Designing a small protein to bind phosphoribosylformylglycinamidine synthase I

The surface that the binder covered was a largely hydrophobic stretch of phosphoribosylformylglycinamidine synthase I from Alphaproteobacteria, made of an exposed strand, the helices beside it and a small acidic patch. All structures were computed, and every outcome came from comparing predicted interfaces, with nothing measured.

The target sequence, possibly one domain of the protein, was: MAAHSPVMREVRAAAERGVPILGVCNGFQILVEAHLLPGALLRNAALKFSCKRVTLKVETSNSPFLRRYNAGEQIVIPSAHGEGNYFAAPDVVKQLEDDDRVAFRYAHSHNGSVKDIAGILSANRRVLGMMPHPEDAIEELTGGTDGKRLFESIVEAVAQ

The starting design, a 64-residue minibinder, was: MTEDEKNTQHLIIRLGPPSRLIMAVNIKDLTKVTIEIFDPETEEIREKLERIKKLLKELIKELQ

Co-folded model of the target and the binder:
């Protein structure tokens, strides 16, 4: 339903024009359902609680969203309850890895996502889908600032 | 979005449940930036988007 809404038609058109798009958690699922990102997110009905904070490995800095990170760096981002698991067929995962399109992996396997993938990039690297919530890590006192750097990256990129 | 808005730089952030564009950031040039929030479905999502909006405004100001 959401993938075919009038709003999503506009989002697809924006993606075709190269507009940067960020989908977080449920937003990531919608981007996958709209075929702006490959794979699937499997909703887990079990009482598997997400950790309050997850450690992610940054796999690439080559995106408007990631310029302020260093590849190989570990960051700590709050995770939402009831998170879905990322899944993709082995050939899709291989393509993502070969094309350097895995943005984040969980540093410690928590939810069964394939190859611990926590976030991925579109082919043009301007669409980012991720499960953890960077918007909850923008202030030192409430969640740290590791998510703030994502917003700094994209503001710097779109201002050029 | 109007045709003029489609011809400006945008950033789209989607945090919420289906059917609605949650936020768009329009950048025409470095001196004019428009940040819009569209019909958040819950108060929690609205609060998150307002925090993001405030952050984006501060960061854009720092680049000017």
């Amino acid at each position: 339903m959401a993938a075919h809404s009038p709003v999503m038609r506009e989002v697809r058109a924006a993606a075709e024009r190269g507009v940067p798009i960020l989908g977080v958690c449920n937003g990531f699922q919608i981007l996958v359902e709209a075929h702006l990102l490959p794979g699937a997110l499997l909703r887990n009905a079990a009482l598997k609680f997400s950790c309050k904070r997850v450690t992610l490995k940054v796999e690439t800095s080559n995106s408007p969203f990631l310029r302020r990170y260093n590849a190989g760096e570990q960051i700590v981002i709050p995770s939402a309850h009831g998170e879905g698991n990322y899944f993709a067929a082995p050939d899709v995962v291989k393509q993502l890895e070969d094309d350097d399109r895995v943005a984040f992996r969980y540093a410690h396997s928590h939810n069964g996502s394939v190859k611990d993938i926590a976030g991925i990039l579109s082919a043009n690297r301007r669409v980012l889908g991720m499960m953890p919530h960077p918007e909850d890590a923008i202030e030192e006192l409430t969640g740290g600032t590791d998510g703030k750097r994502l917003f700094e990256s994209i503001v710097e990129a779109v201002a050029q | 979005m109007t045709e003029d808005e489609k011809n400006t730089q945008h950033l789209i952030i989607r945090l919420g449940p289906p059917s609605r564009l949650i936020m768009a950031v329009n950048i025409k040039d470095l001196t004019k930036v428009t940040i819009e929030i569209f019909d958040p479905e819950t108060e929690e999502i609205r609060e998150k988007l307002e925090r993001i909006k405030k952050l984006l405004k501060e960061l854009i100001k720092e680049l000017q």

The binder's first strand paired with the target's strand through backbone hydrogen bonds. Its second helix laid hydrophobic side chains against target Phe151 and Val155, and formed salt bridges with target Glu135 and Asp136. Each variant was made from the best design so far, the incumbent, and compared with it.

1. Methionine in place of Leu63, near the end of the second helix, left the ranking about the same. Both hydrophobic side chains lay against target Val155 and Glu156, so the more flexible one found nothing new. The starting design stayed.

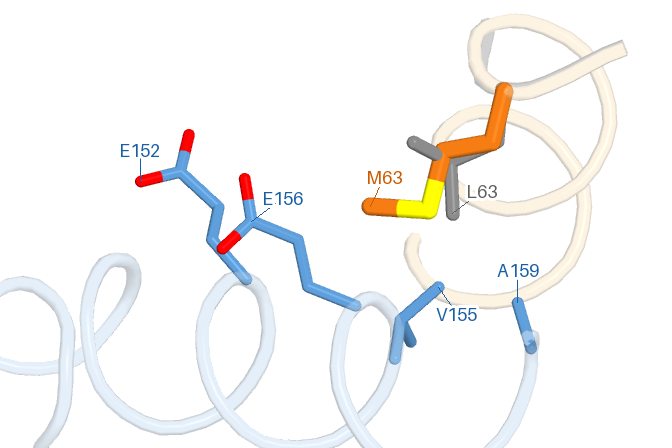
Methionine (orange) in place of Leu63 (gray), with target Glu152, Val155, Glu156 and Ala159 in blue. Throughout, dashed lines are the polar contacts of just the one model drawn; the description keeps to bonds found in a majority of the models.

2. Leucine in place of Met1, at the amino terminus, and methionine in place of Leu21, in the second strand, made little predicted difference. Position 1 still grazed target Glu10, while position 21 lost its faint contact with target Val7 and Val11. Both seemed peripheral, and neither substitution was kept.

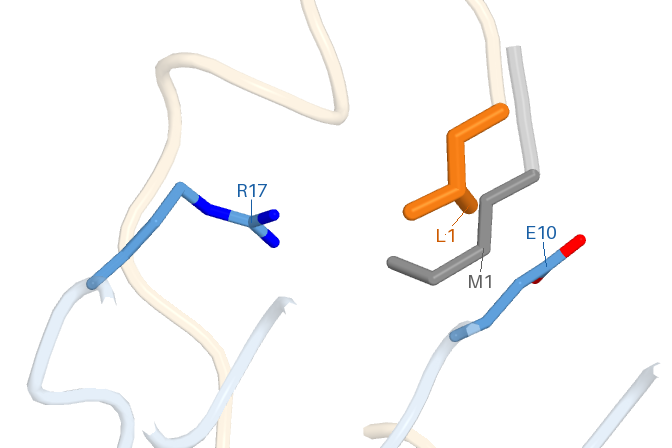
Leucine in place of Met1, with target Glu10 and Arg17.

3. Arginine in place of Pro17, in the loop after the first strand, ranked level with the incumbent. Proline had brushed target Asn26 and Ile30. Arginine settled more firmly against Asn26, to no evident benefit, and was dropped.

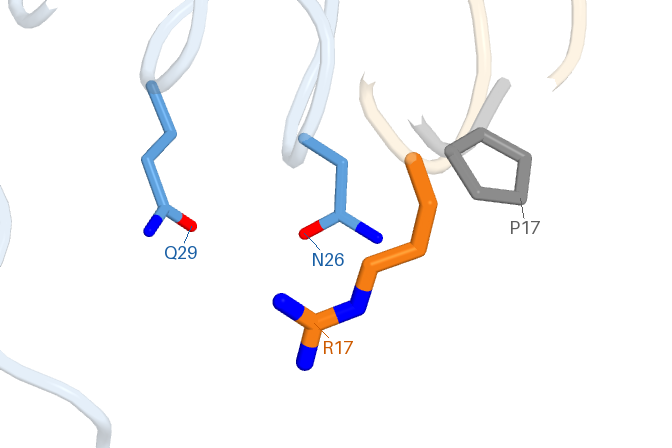
Arginine in place of Pro17, with target Asn26 and Gln29.

4. Phenylalanine in place of Arg14, in the first strand, was expected to enhance affinity. The backbone hydrogen bonds to target Leu22 and Val24 persisted. Where arginine had rested only on target Ile30, the ring also reached Met8, Val11, Ile21, Gly27 and Leu31. This nonpolar pocket probably suited an aromatic ring better than a charge, and the variant became the incumbent.

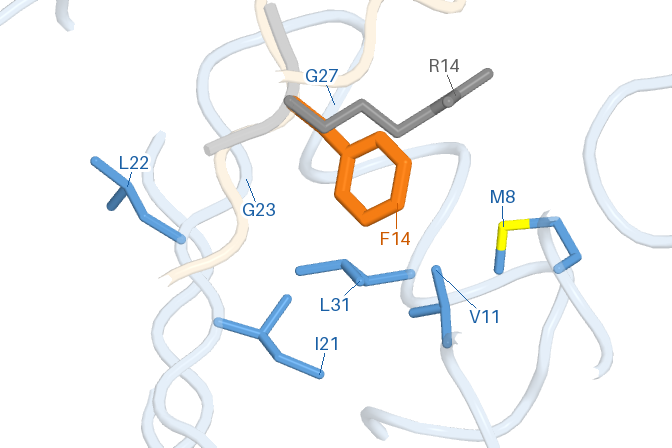
Phenylalanine in place of Arg14, with target Met8, Val11, Ile21, Gly27 and Leu31.

5. With phenylalanine in place of Leu15 and lysine in place of Pro17, both in the loop after that strand, the modelled interface improved greatly. Leucine had touched only target Val24, whereas phenylalanine extended to His133 and Glu135 as well. Lysine lay against target Ala2 and Ile30, and binder Gln9 and Val25 gained contact with target Val158. This comparison alone could not divide the credit. Both substitutions entered the new incumbent.

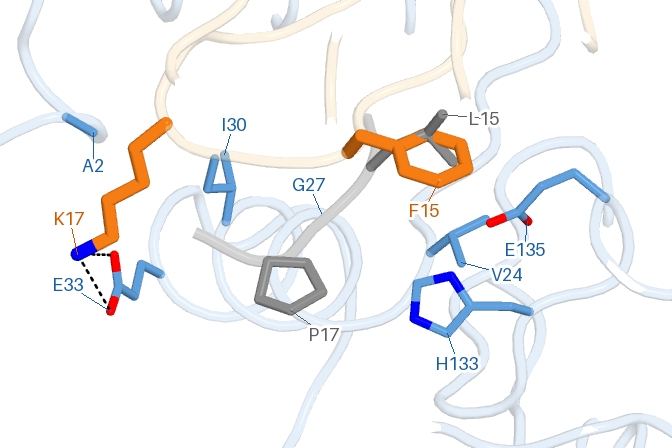
Phenylalanine in place of Leu15 and lysine in place of Pro17, with target Ala2, Val24, Ile30, His133 and Glu135.

6. Leucine in place of Phe14, together with glutamine in place of Arg51 in the second helix, ranked far worse. Leucine stayed in the pocket, trading target Met8 for Leu31. Glutamine gave up arginine's salt bridge to target Asp136 and its contact with Ile138. The smaller pocket residue, the missing charge or both could have been responsible.

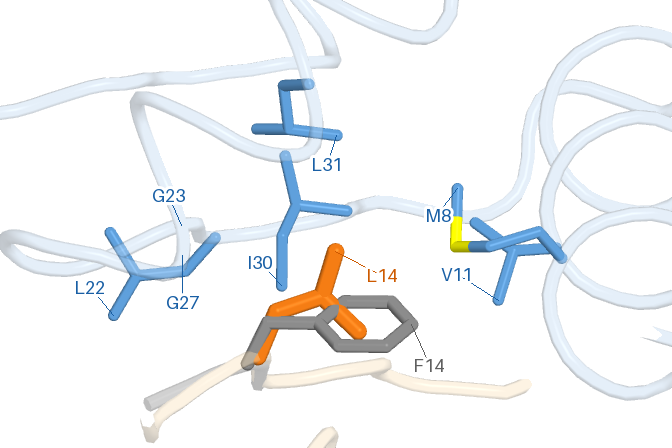
Leucine in place of Phe14, with target Met8, Val11, Ile30 and Leu31.

7. Tyrosine in place of His10, in the first strand, came out about even and was not retained. Either ring leaned on target Val19, and the larger one found no additional partner.

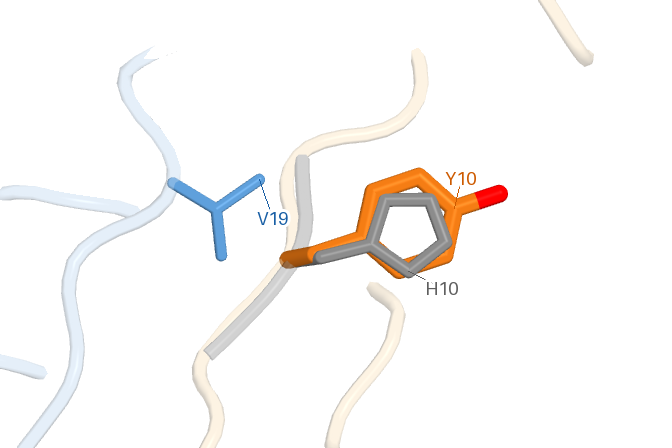
Tyrosine in place of His10, with target Val19.

8. Pairing tyrosine in place of His10 with arginine in place of Ile27, in the loop after the second strand, hardly moved the ranking. Tyrosine again met target Val19, and arginine preserved isoleucine's contacts with target Ala159 and Gln160. The incumbent held.

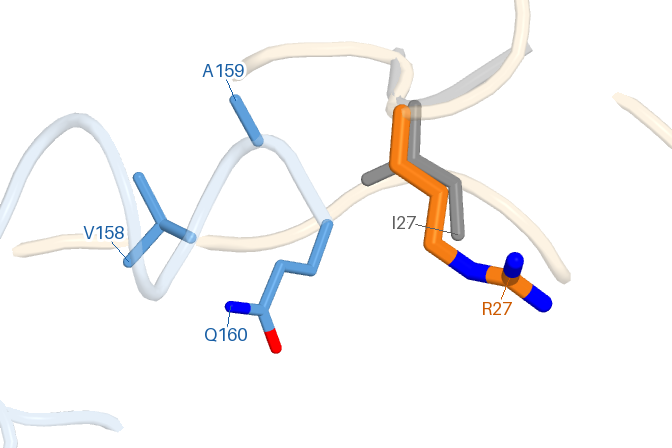
Arginine in place of Ile27, with target Val158, Ala159 and Gln160.

9. Arginine in place of Lys48 and leucine in place of Ile60, both in the second helix, came out far behind in the prediction. Yet arginine kept the salt bridges to target Glu135 and Asp136, and leucine still touched target Val155. Contacts shifted elsewhere, with binder Val25 leaving target Val158, but they offered no clear explanation, and neither substitution could be singled out.

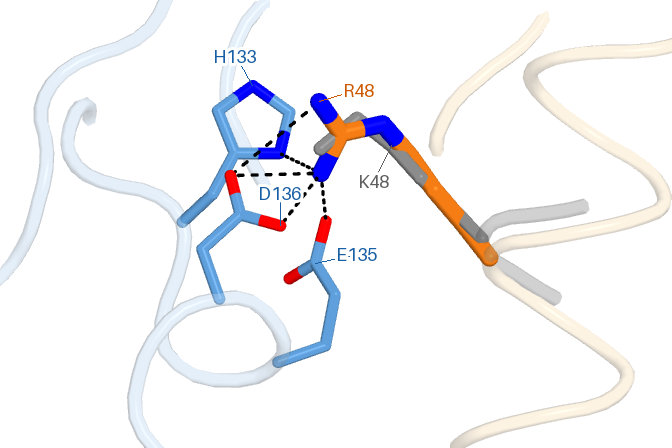
Arginine in place of Lys48, with target His133, Glu135 and Asp136.

10. Arginine in place of Ile27, now alone, left expected affinity essentially unchanged, so isoleucine stayed. Both side chains met target Ala159 and Gln160, at the end of the chain, where a charge could presumably remain in water.

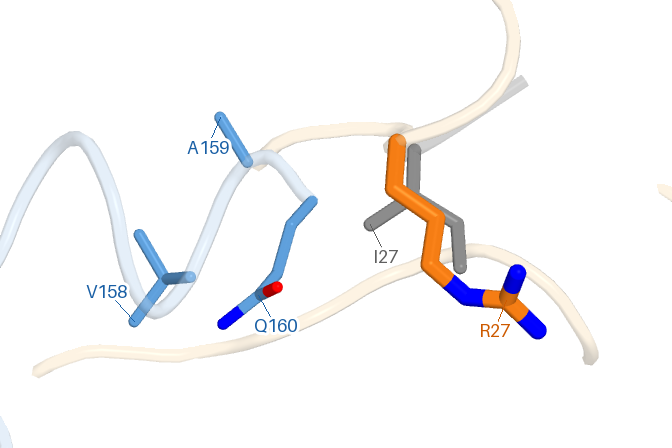
Arginine in place of Ile27, with target Val158, Ala159 and Gln160.

11. Tyrosine in place of both His10 and Phe14 ranked alongside the incumbent without displacing it. Position 10 remained on target Val19. Binder Tyr14 kept the strand pairing and its contacts with target Val11 and Ile21, exchanging Met8 for Gly27 and Ile30. The pocket apparently accepted either aromatic ring.

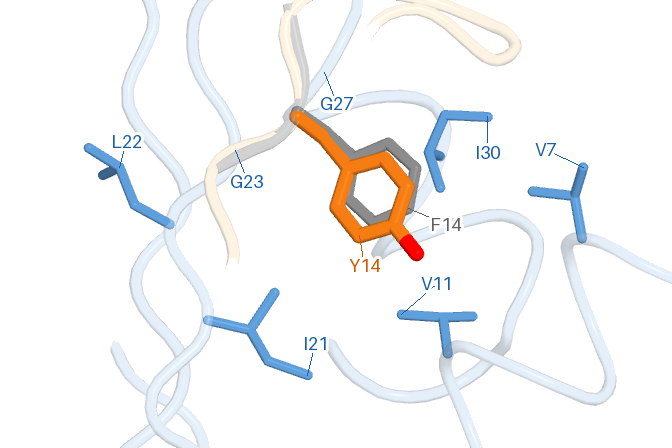
Tyrosine in place of Phe14, with target Val11, Ile21, Gly27 and Ile30.

12. Asparagine in place of Lys17 made no appreciable difference to the prediction. A hydrogen bond to target Ser5 replaced this loop residue's contacts with target Ala2 and Ile30, perhaps an even exchange. Lysine was retained.

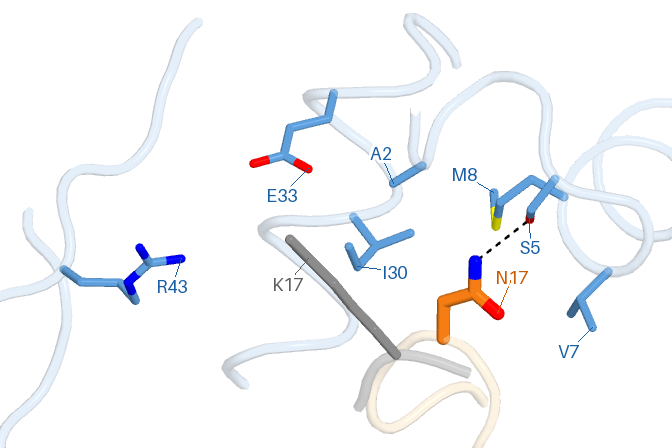
Asparagine in place of Lys17, with target Ala2, Ser5 and Ile30.

13. With aspartate in place of Lys48, the modelled interface deteriorated sharply. Lysine had reached from the second helix to target His133 and formed salt bridges with Glu135 and Asp136. The variant could not be placed reliably on the target, so its contacts were unknown. Repulsion between the new carboxylate and the acidic patch was a plausible cause.

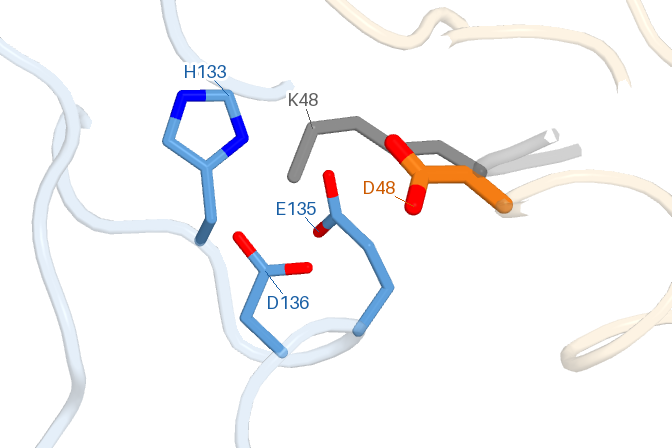
Aspartate in place of Lys48, with target His133, Glu135 and Asp136.

14. Proline in place of Lys17, restoring the original residue, ranked about the same and was not adopted. It retained the contacts with target Ala2 and Ile30 and added Val7 and Met8. Since lysine proved dispensable, the large gain in variant 5 most likely came from binder Phe15 and its broader reach.

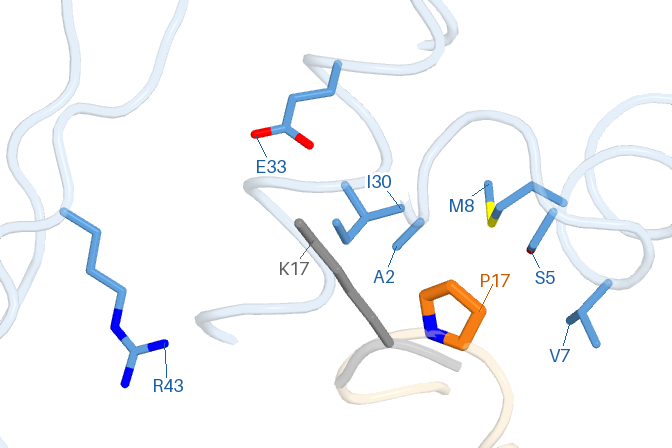
Proline in place of Lys17, with target Ala2, Val7, Met8 and Ile30.

15. Valine in place of Leu55, in the second helix, came out neither ahead nor behind. The shorter side chain still reached target Ile138, Lys148 and Phe151, suggesting some latitude in size. Leucine stayed.

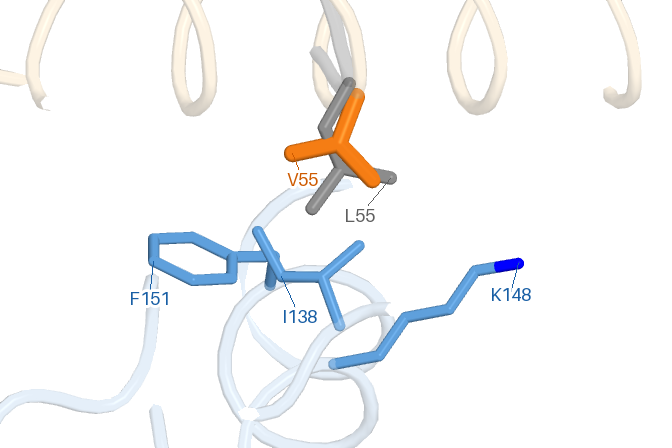
Valine in place of Leu55, with target Ile138, Lys148 and Phe151.

16. Arginine in place of Val25, in the second strand, ranked much lower. Valine had sat against target Val158, whereas arginine found no stable partner. Binder Arg20 also lost target Val7, and binder Ile27 lost target Gln160. A long, charged side chain seemed ill suited to this small hydrophobic contact.

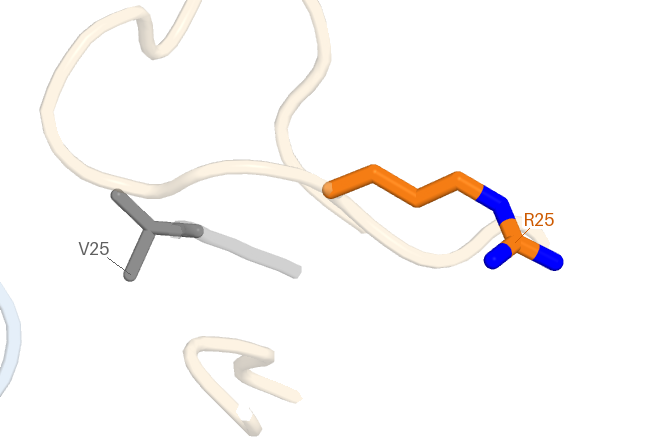
Arginine in place of Val25, with the old binder laid onto the new pose and no target residue near enough to draw.

17. Phenylalanine in place of Lys17 was expected to reduce affinity greatly. The ring kept target Ile30 but lost Ala2. That loss alone was a poor explanation, since asparagine had also given up Ala2 without penalty. Possibly this loop position could not accommodate a bulky aromatic ring.

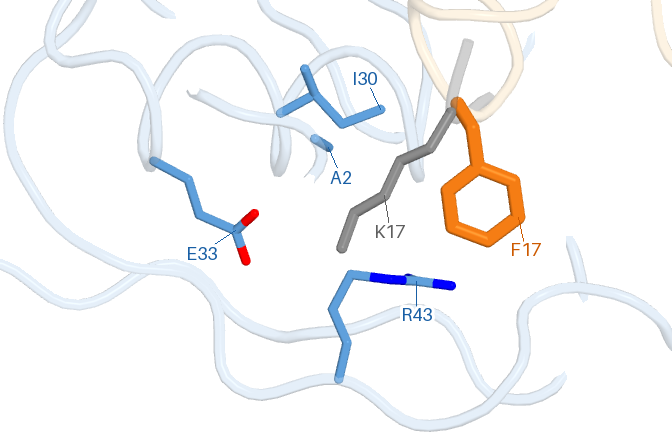
Phenylalanine in place of Lys17, with target Ala2, Ile30, Glu33 and Arg43.

The best design overall was variant 5, with phenylalanine in place of both Arg14 and Leu15, and lysine in place of Pro17. It ranked far higher than the start, and its interface was predicted with confidence.

Its sequence was: MTEDEKNTQHLIIFFGKPSRLIMAVNIKDLTKVTIEIFDPETEEIREKLERIKKLLKELIKELQ

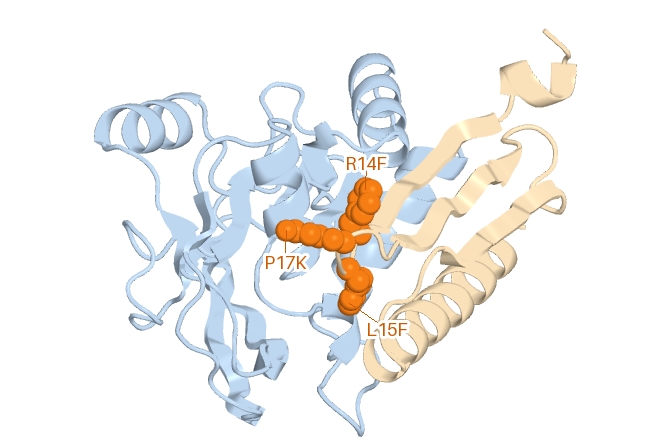
The final complex, with the target pale blue, the binder pale orange and the side chains that differ from the start as orange spheres.

What, then, did this target want? The predictions favored a binder strand paired with the target's strand, carrying phenylalanine or tyrosine at position 14 for the pocket around target Val11 and Ile21. They favored phenylalanine at position 15, spanning target Val24, His133 and Glu135. Along the second helix, the best design kept positive Lys48 and Arg51 facing the acidic patch, though only Lys48 was tested alone. Hydrophobic residues at binder positions 52, 55, 56, 59, 60 and 63 covered the surface around target Phe151 and Val155, and a small nonpolar residue at 25 met target Val158.

Binder positions 10, 27, 55 and 63 tolerated the alternatives tried without gaining from them, and position 17 accepted proline or the polar residues tried. The predictions argued against an acid at 48, arginine at 25 and phenylalanine at 17. They also disfavored leucine at 14 combined with glutamine at 51, and arginine at 48 combined with leucine at 60, however conservative that last pair looked.